User: The target is a potato inhibitor I-type serine protease inhibitor from Brassicales: MQNKCPTVGPKCEFCACSGKACQSRFPGLKVEWPELIGVSGIEAKKKIESDNPYVTAFIYPQDVIYVRAISCCNRVLLYVPNDNCPNGPVITRPIVG
The starting antibody Fv is: VH: QVQLKESGPGLVAPSQSLSITCTVSGFSLTSYAVNWVRQPPGKGLEWLGMIFTGGTAYYNSALKSRLSISKDNSKSQVFLKMNSLHTDDTARYYCARLSEYDLGYWGQGTTLTVSS VL: DIQMTQSPASLSASVGETVTITCRASGNIDDALAWYQQKQGKSPQLLVYYADDLADGVPSRFSGSGSGTQYSLKINSLQPEDFGSYYCQHDLLLPFTFGGGTKLEIK

The two are predicted to dock like this:
């Protein structure tokens, strides 16, 4: 099994919001997915991108902290255990931003 | 309609093992993780752990040496096992699931008394 | 692991009063904080999620606030049905932890 977790995020649409604070940018669309904590990263990505077609979810090993340093309104970060990426369980609250 | 229901032995002697079953309906255990939470009489809530959709579990750090969480997806059942029981393990035990908000779905809980 | 410190442990107030319950996290939880109400003999019920959003059906006299490591639940104009226990809980990342709880008595 080959680890395919990227260390580089997508082109970022900069914003000052995260989670529910982004709701006005996505009227009527979902911006957070607490129910996906404990779900495999691959399945969580599929669900998120189906629920909100304006965002892309990215699966990262839990130790890649610098990816969170830039707020992006078109991105959801999914962190999984370092030794089981991308198939491992999501261990953080998935949110836009 | 999401529902969870706990069932357990009620009364267990010290040093024995606990086994509690959470039976779920309205969702698949392959789609959502399930959490265990306990509450000693007159005391607060304590998170015990979560069983992931893939079948592995994450445990409360203080209790992990005594806890085991497993499931049978086809029977819609989650199992909590705790070894080496002490009277301090007397509590109401809940299973719960995250909603799109937070822990929004709770079972009614089942009481375990650890007494000689 | 992130620990939640909740205060006060208990309080008494009269119907119509306003009360505030606080929680402090041992590290930044980025608004990933929920509040639960538990009435005697019942399962907990979600009141507030993501620090300040009310769950469906929760009266507007409840409000959450805070950021970073410090959060509060405010109950305006207390009603008799607000009697019970209240717990905060973070869900930023595993493991989840609860605050110690606040028992609210109404006179």
Where does it sit?

Advisor: It covers target K20, P34 and E35 in helices, and loop residues including K30, E32, I37 to V39, P89 and I91 to R93. HC and LC mark the binder's heavy and light chains, each numbered sequentially. Every effect rests on a prediction of the interface, so structures and outcomes alike are computed, not measured. Each design is compared with the incumbent, the best so far.

User: How does HC T53->S + LC D53->S alter the interaction?

Advisor: The predicted interaction is diminished. In CDR-H2, serine keeps the backbone hydrogen bond to target G38 and adds another, but loses threonine's packing on V39. In CDR-L2, serine gives up contact with target K20, while removing a negative charge near E32. Either packing loss could matter.

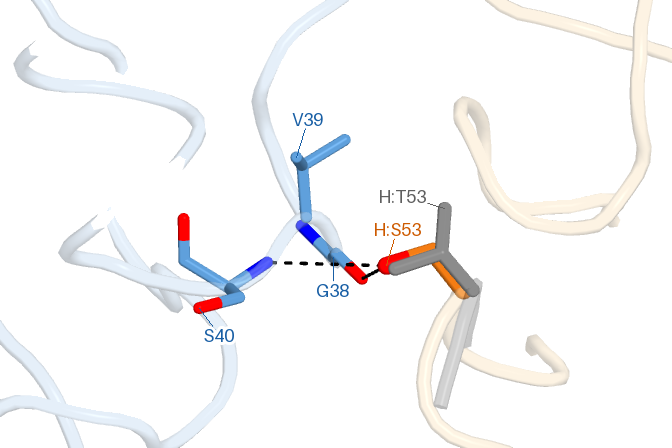
HC T53->S by target G38, V39 and S40, with the old side chain gray, the new orange and the target blue. Dashes in these pictures mark polar contacts in a single prediction; some don't hold up in repeat predictions, and the text doesn't count them.

User: Predict the consequence of HC T53->S alone.

Advisor: Probably far weaker engagement, with no reliable pose. Threonine's methyl group may be needed against target V39. The contacts don't explain why this fares worse than the pair.

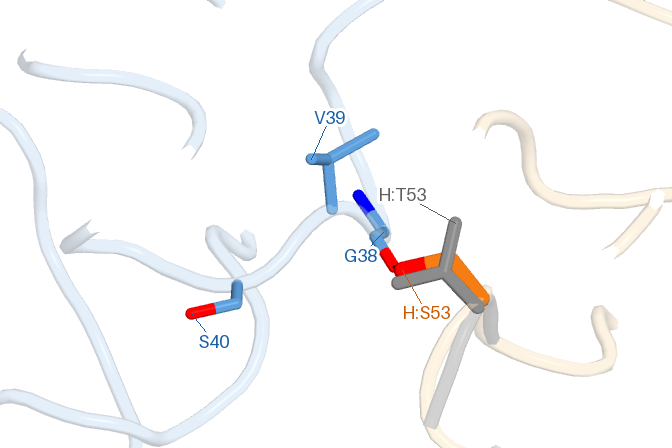
HC T53->S beside target G38, V39 and S40.

User: What happens to binding with HC S99->T?

Advisor: Predicted binding is roughly unchanged. This CDR-H3 serine only grazes target P34 and E35. With threonine, a backbone hydrogen bond to E35 appears, as does one from LC Y50 to the target K20 backbone, without evident benefit. The starting design remains the incumbent.

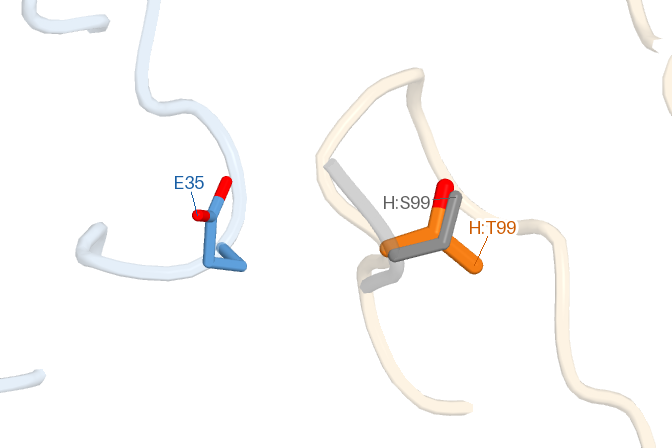
HC S99->T beside target E35.

User: Would ordering LC F96->T give me a better binder?

Advisor: No, a far worse one is predicted. The CDR-L3 phenylalanine rests against target I37, and with threonine the model finds no dependable pose. A small, polar side chain presumably leaves that hydrophobic residue poorly covered.

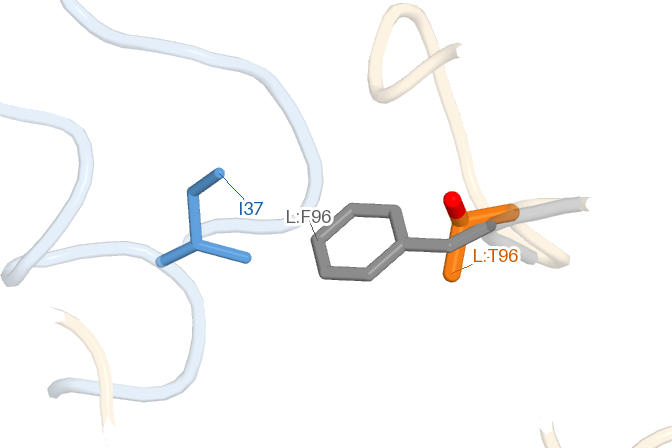
LC F96->T overlaid on the incumbent's pose, by target I37.

User: Is HC Y101->K + LC L92->G favourable or unfavourable?

Advisor: Strongly unfavourable in the prediction, and the docking becomes uncertain. HC Y101 in CDR-H3 and LC L92 in CDR-L3 both make hydrogen bonds involving backbone with target R93. Lysine might be repelled by that arginine, and glycine might loosen its loop; this pair cannot separate them.

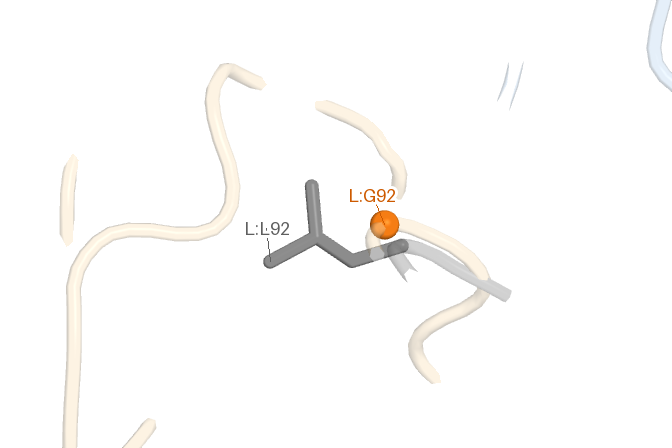
LC L92->G, with no target residue close enough to draw.

User: Would HC F52->K + LC Y49->Q hurt binding?

Advisor: Yes, it's predicted to hurt badly, leaving no trustworthy pose. HC F52 in CDR-H2 lies against target G38 and P89, a nonpolar surface ill suited to lysine. Framework LC Y49 only brushes target E32 and R93, so I suspect the lysine more.

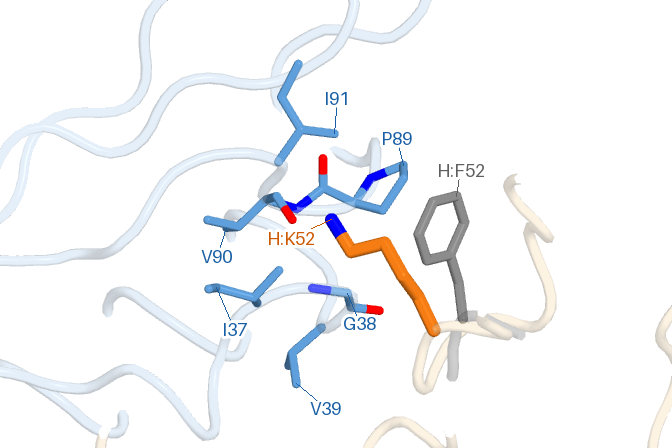
HC F52->K overlaid on the incumbent's pose, near target G38 and P89.

User: How does LC L94->K alter the interaction?

Advisor: The modelled interaction is greatly diminished, with no settled pose. This CDR-L3 leucine touches target I37 and I91 and shares a backbone hydrogen bond with I91. Burying a charge between two isoleucines is likely costly.

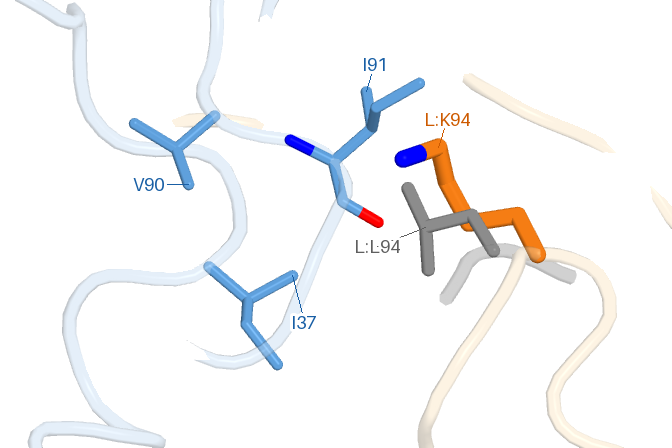
LC L94->K overlaid on the incumbent's pose, by target I37, V90 and I91.

User: What should LC F96->Y do to engagement?

Advisor: Probably far weaker engagement, and the binder cannot be placed reliably. Tyrosine keeps the ring that meets target I37 but adds a hydroxyl, which may lack room or a partner. With the threonine result, this suggests the site wants nonpolar bulk.

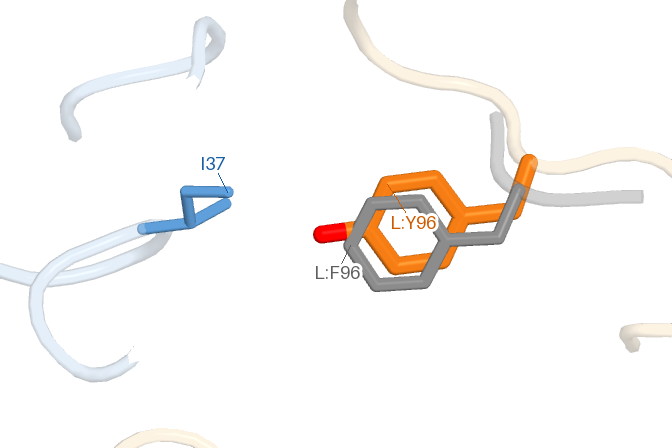
LC F96->Y beside target I37.

User: What if we go with HC Y101->R + LC A32->G?

Advisor: Predicted binding gets much weaker, with no convincing pose. HC Y101 hydrogen-bonds to target R93, which LC A32 in CDR-L1 only skims. Both designs with a positive charge at HC 101 fare badly, consistent with repulsion, though each carries another substitution.

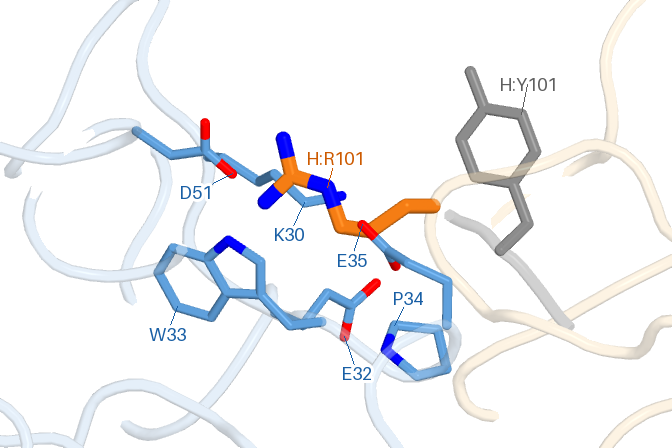
HC Y101->R overlaid on the incumbent's pose, near target K30, E32 and P34.

User: Would HC F52->M give me a better binder?

Advisor: No, the prediction is a much worse binder with an uncertain pose. Methionine is hydrophobic but flexible, so the surface at target G38 and P89 seems to need phenylalanine's flat ring as well as its nonpolar character.

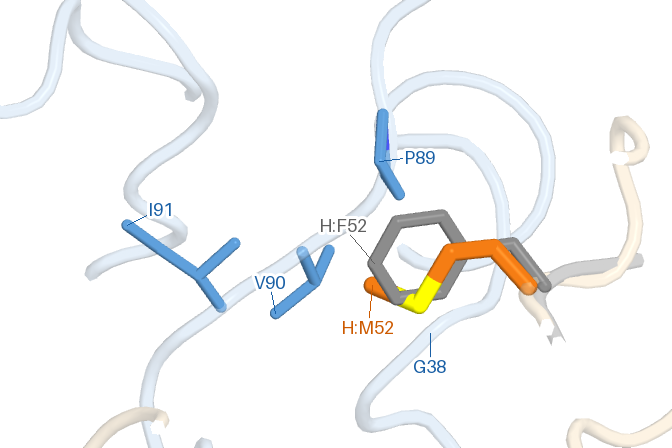
HC F52->M near target G38, P89 and I91.

User: Is LC Y50->H + LC D91->I favourable or unfavourable?

Advisor: Very unfavourable as modelled, and no clear pose emerges. LC Y50 in CDR-L2 contacts target G19, K20 and E32, while LC D91 in CDR-L3 forms a salt bridge with target R93. Isoleucine cannot pair with arginine, a plausible cause, but histidine may contribute.

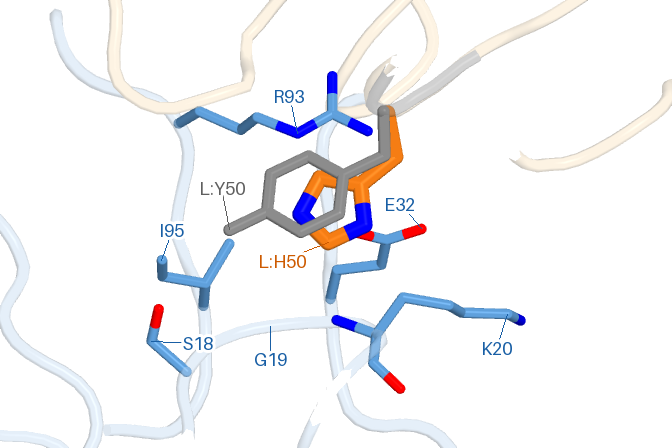
LC Y50->H overlaid on the incumbent's pose, by target G19, K20 and E32.

User: Would HC F52->N + HC L98->N hurt how it sticks?

Advisor: Yes, severe harm is predicted, with the placement left in doubt. HC F52 covers target G38 and P89, and HC L98 in CDR-H3 covers P34 and I37. Two polar amides probably serve this hydrophobic patch poorly, though their shares are unknown.

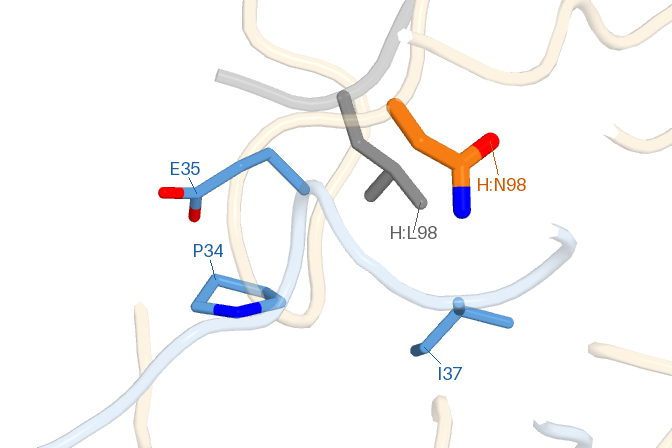
HC L98->N overlaid on the incumbent's pose, by target P34, E35 and I37.

User: How does HC T53->Q alter the interaction?

Advisor: The computed interaction is sharply diminished. Glutamine still reaches target V39, but the backbone hydrogen bond to G38 disappears. Serine also fares badly, so compact, branched threonine may be what supports both contacts together.

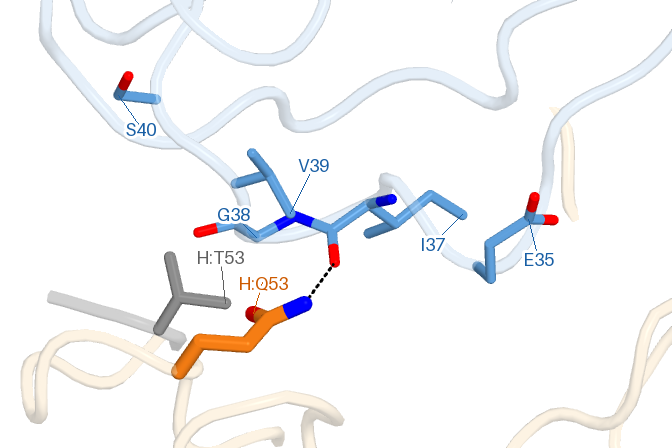
HC T53->Q beside target G38, V39 and S40.

User: Predict the consequence of HC F52->L + HC T53->R.

Advisor: Probably far weaker engagement, without a credible pose. The design removes the ring over target G38 and P89 and puts a long, charged side chain by V39. Both positions are sensitive individually, so either could be responsible.

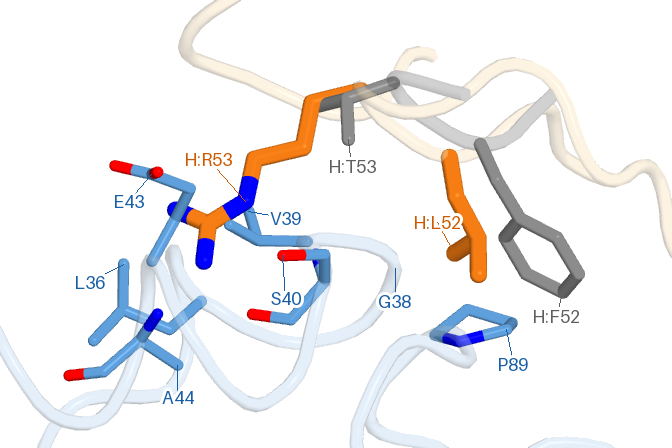
HC F52->L + HC T53->R overlaid on the incumbent's pose, near target G38, V39 and P89.

User: What happens with LC Y50->Q + LC L93->K?

Advisor: Nothing really; predicted binding is about the same. Glutamine keeps contact with target K20 and gains a hydrogen bond there, but loses G19 and E32. Lysine in CDR-L3 rests on target T92 as leucine does. Both positions appear tolerant, unless their effects cancel. The incumbent stays.

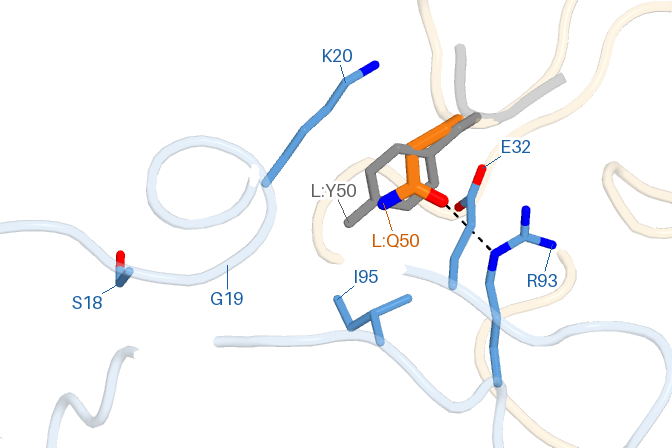
LC Y50->Q near target G19, K20 and E32.

User: Would ordering HC E100->D + LC Y49->V give me a better binder?

Advisor: No, a far worse one is expected, with no firm pose. HC E100 in CDR-H3 forms a salt bridge with target K30, which the shorter aspartate may not reach. LC Y49 has little target contact, but replacing it could disturb the neighbouring loops.

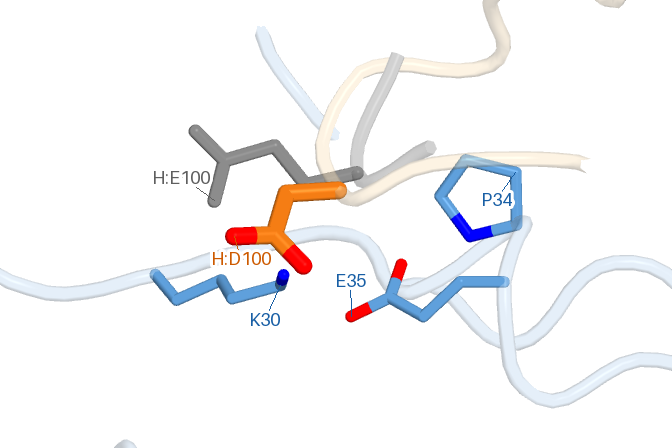
HC E100->D near target K30, P34 and E35.

User: Is LC L92->G alone favourable or unfavourable?

Advisor: Favourable in the prediction, and this design becomes the incumbent. Glycine keeps the backbone hydrogen bond to target R93, which needs no side chain. LC Y50 gains a hydrogen bond to the target K20 backbone and contact with Q23, and LC L93 reaches target I91. LC D91 loses its packing on R93 but keeps the salt bridge. Glycine may let the loop settle differently. This also points to HC Y101->K as the problem in the earlier pair.

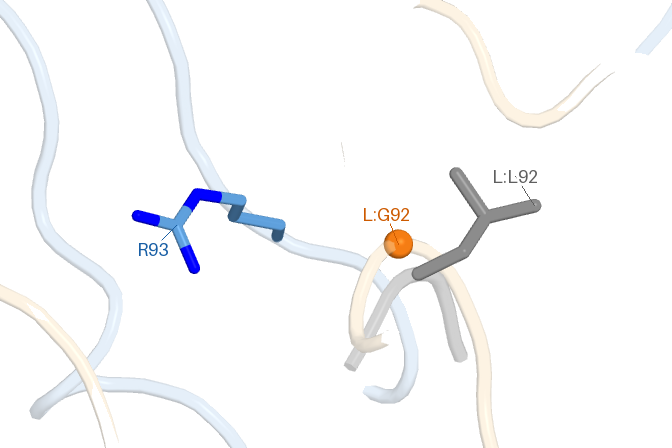
LC L92->G beside target R93.

User: Would adding LC Y50->S + LC L93->F hurt?

Advisor: No, it's predicted to help, and both substitutions are kept. Serine gives up tyrosine's packing on target Q23, E32 and I95, but stays against K20 and hydrogen-bonds to both K20 and E32. Phenylalanine keeps contact with target T92 and loses I91. A small hydroxyl side chain may suit the charged pair, although neither substitution is isolated.

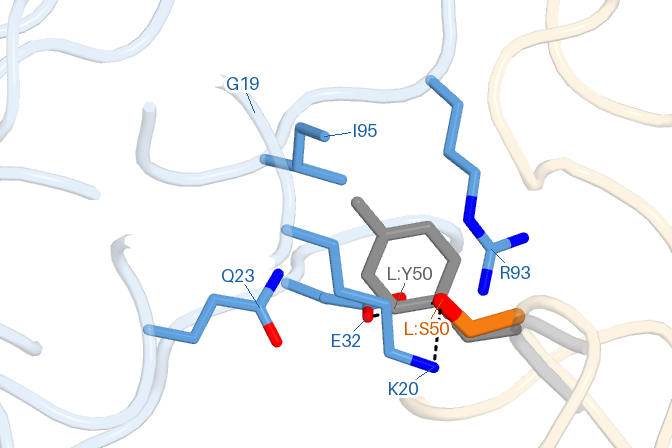
LC Y50->S near target K20, Q23 and E32.

User: Which design is best overall?

Advisor: The one carrying LC Y50->S + LC L92->G + LC L93->F. It is predicted to be far better than the start, with a confidently modelled interface in which LC D52 and LC D53 also form salt bridges with target K20.
Its sequence is: VH: QVQLKESGPGLVAPSQSLSITCTVSGFSLTSYAVNWVRQPPGKGLEWLGMIFTGGTAYYNSALKSRLSISKDNSKSQVFLKMNSLHTDDTARYYCARLSEYDLGYWGQGTTLTVSS VL: DIQMTQSPASLSASVGETVTITCRASGNIDDALAWYQQKQGKSPQLLVYSADDLADGVPSRFSGSGSGTQYSLKINSLQPEDFGSYYCQHDGFLPFTFGGGTKLEIK

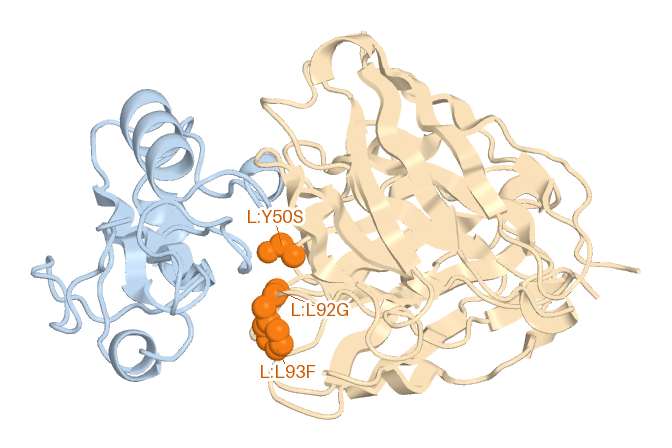
The final complex, with the target pale blue, the binder pale orange and the changed side chains as orange spheres.

User: What does this target want from a binder?

Advisor: The predictions favor close nonpolar cover around target I37, from HC M50, HC L98, LC L94 and LC F96. They also favor a flat ring at HC 52 over target G38 and P89, and threonine at HC 53 against G38 and V39.

Around that core, the favored design pairs acids with the target's positive charges: HC E100 with K30, HC D102 and LC D91 with R93, and LC D52 and LC D53 with K20. Several of these are never tested alone.

The gains come from the light chain: glycine at LC 92, where the backbone makes the contact, then serine at LC 50 together with phenylalanine at LC 93.

The predictions argue against charged or polar groups facing target I37, and against replacing HC F52 or HC T53, even with similar residues. Less certainly, they disfavor a positive charge at HC 101 and removing or shortening the salt-bridging acids.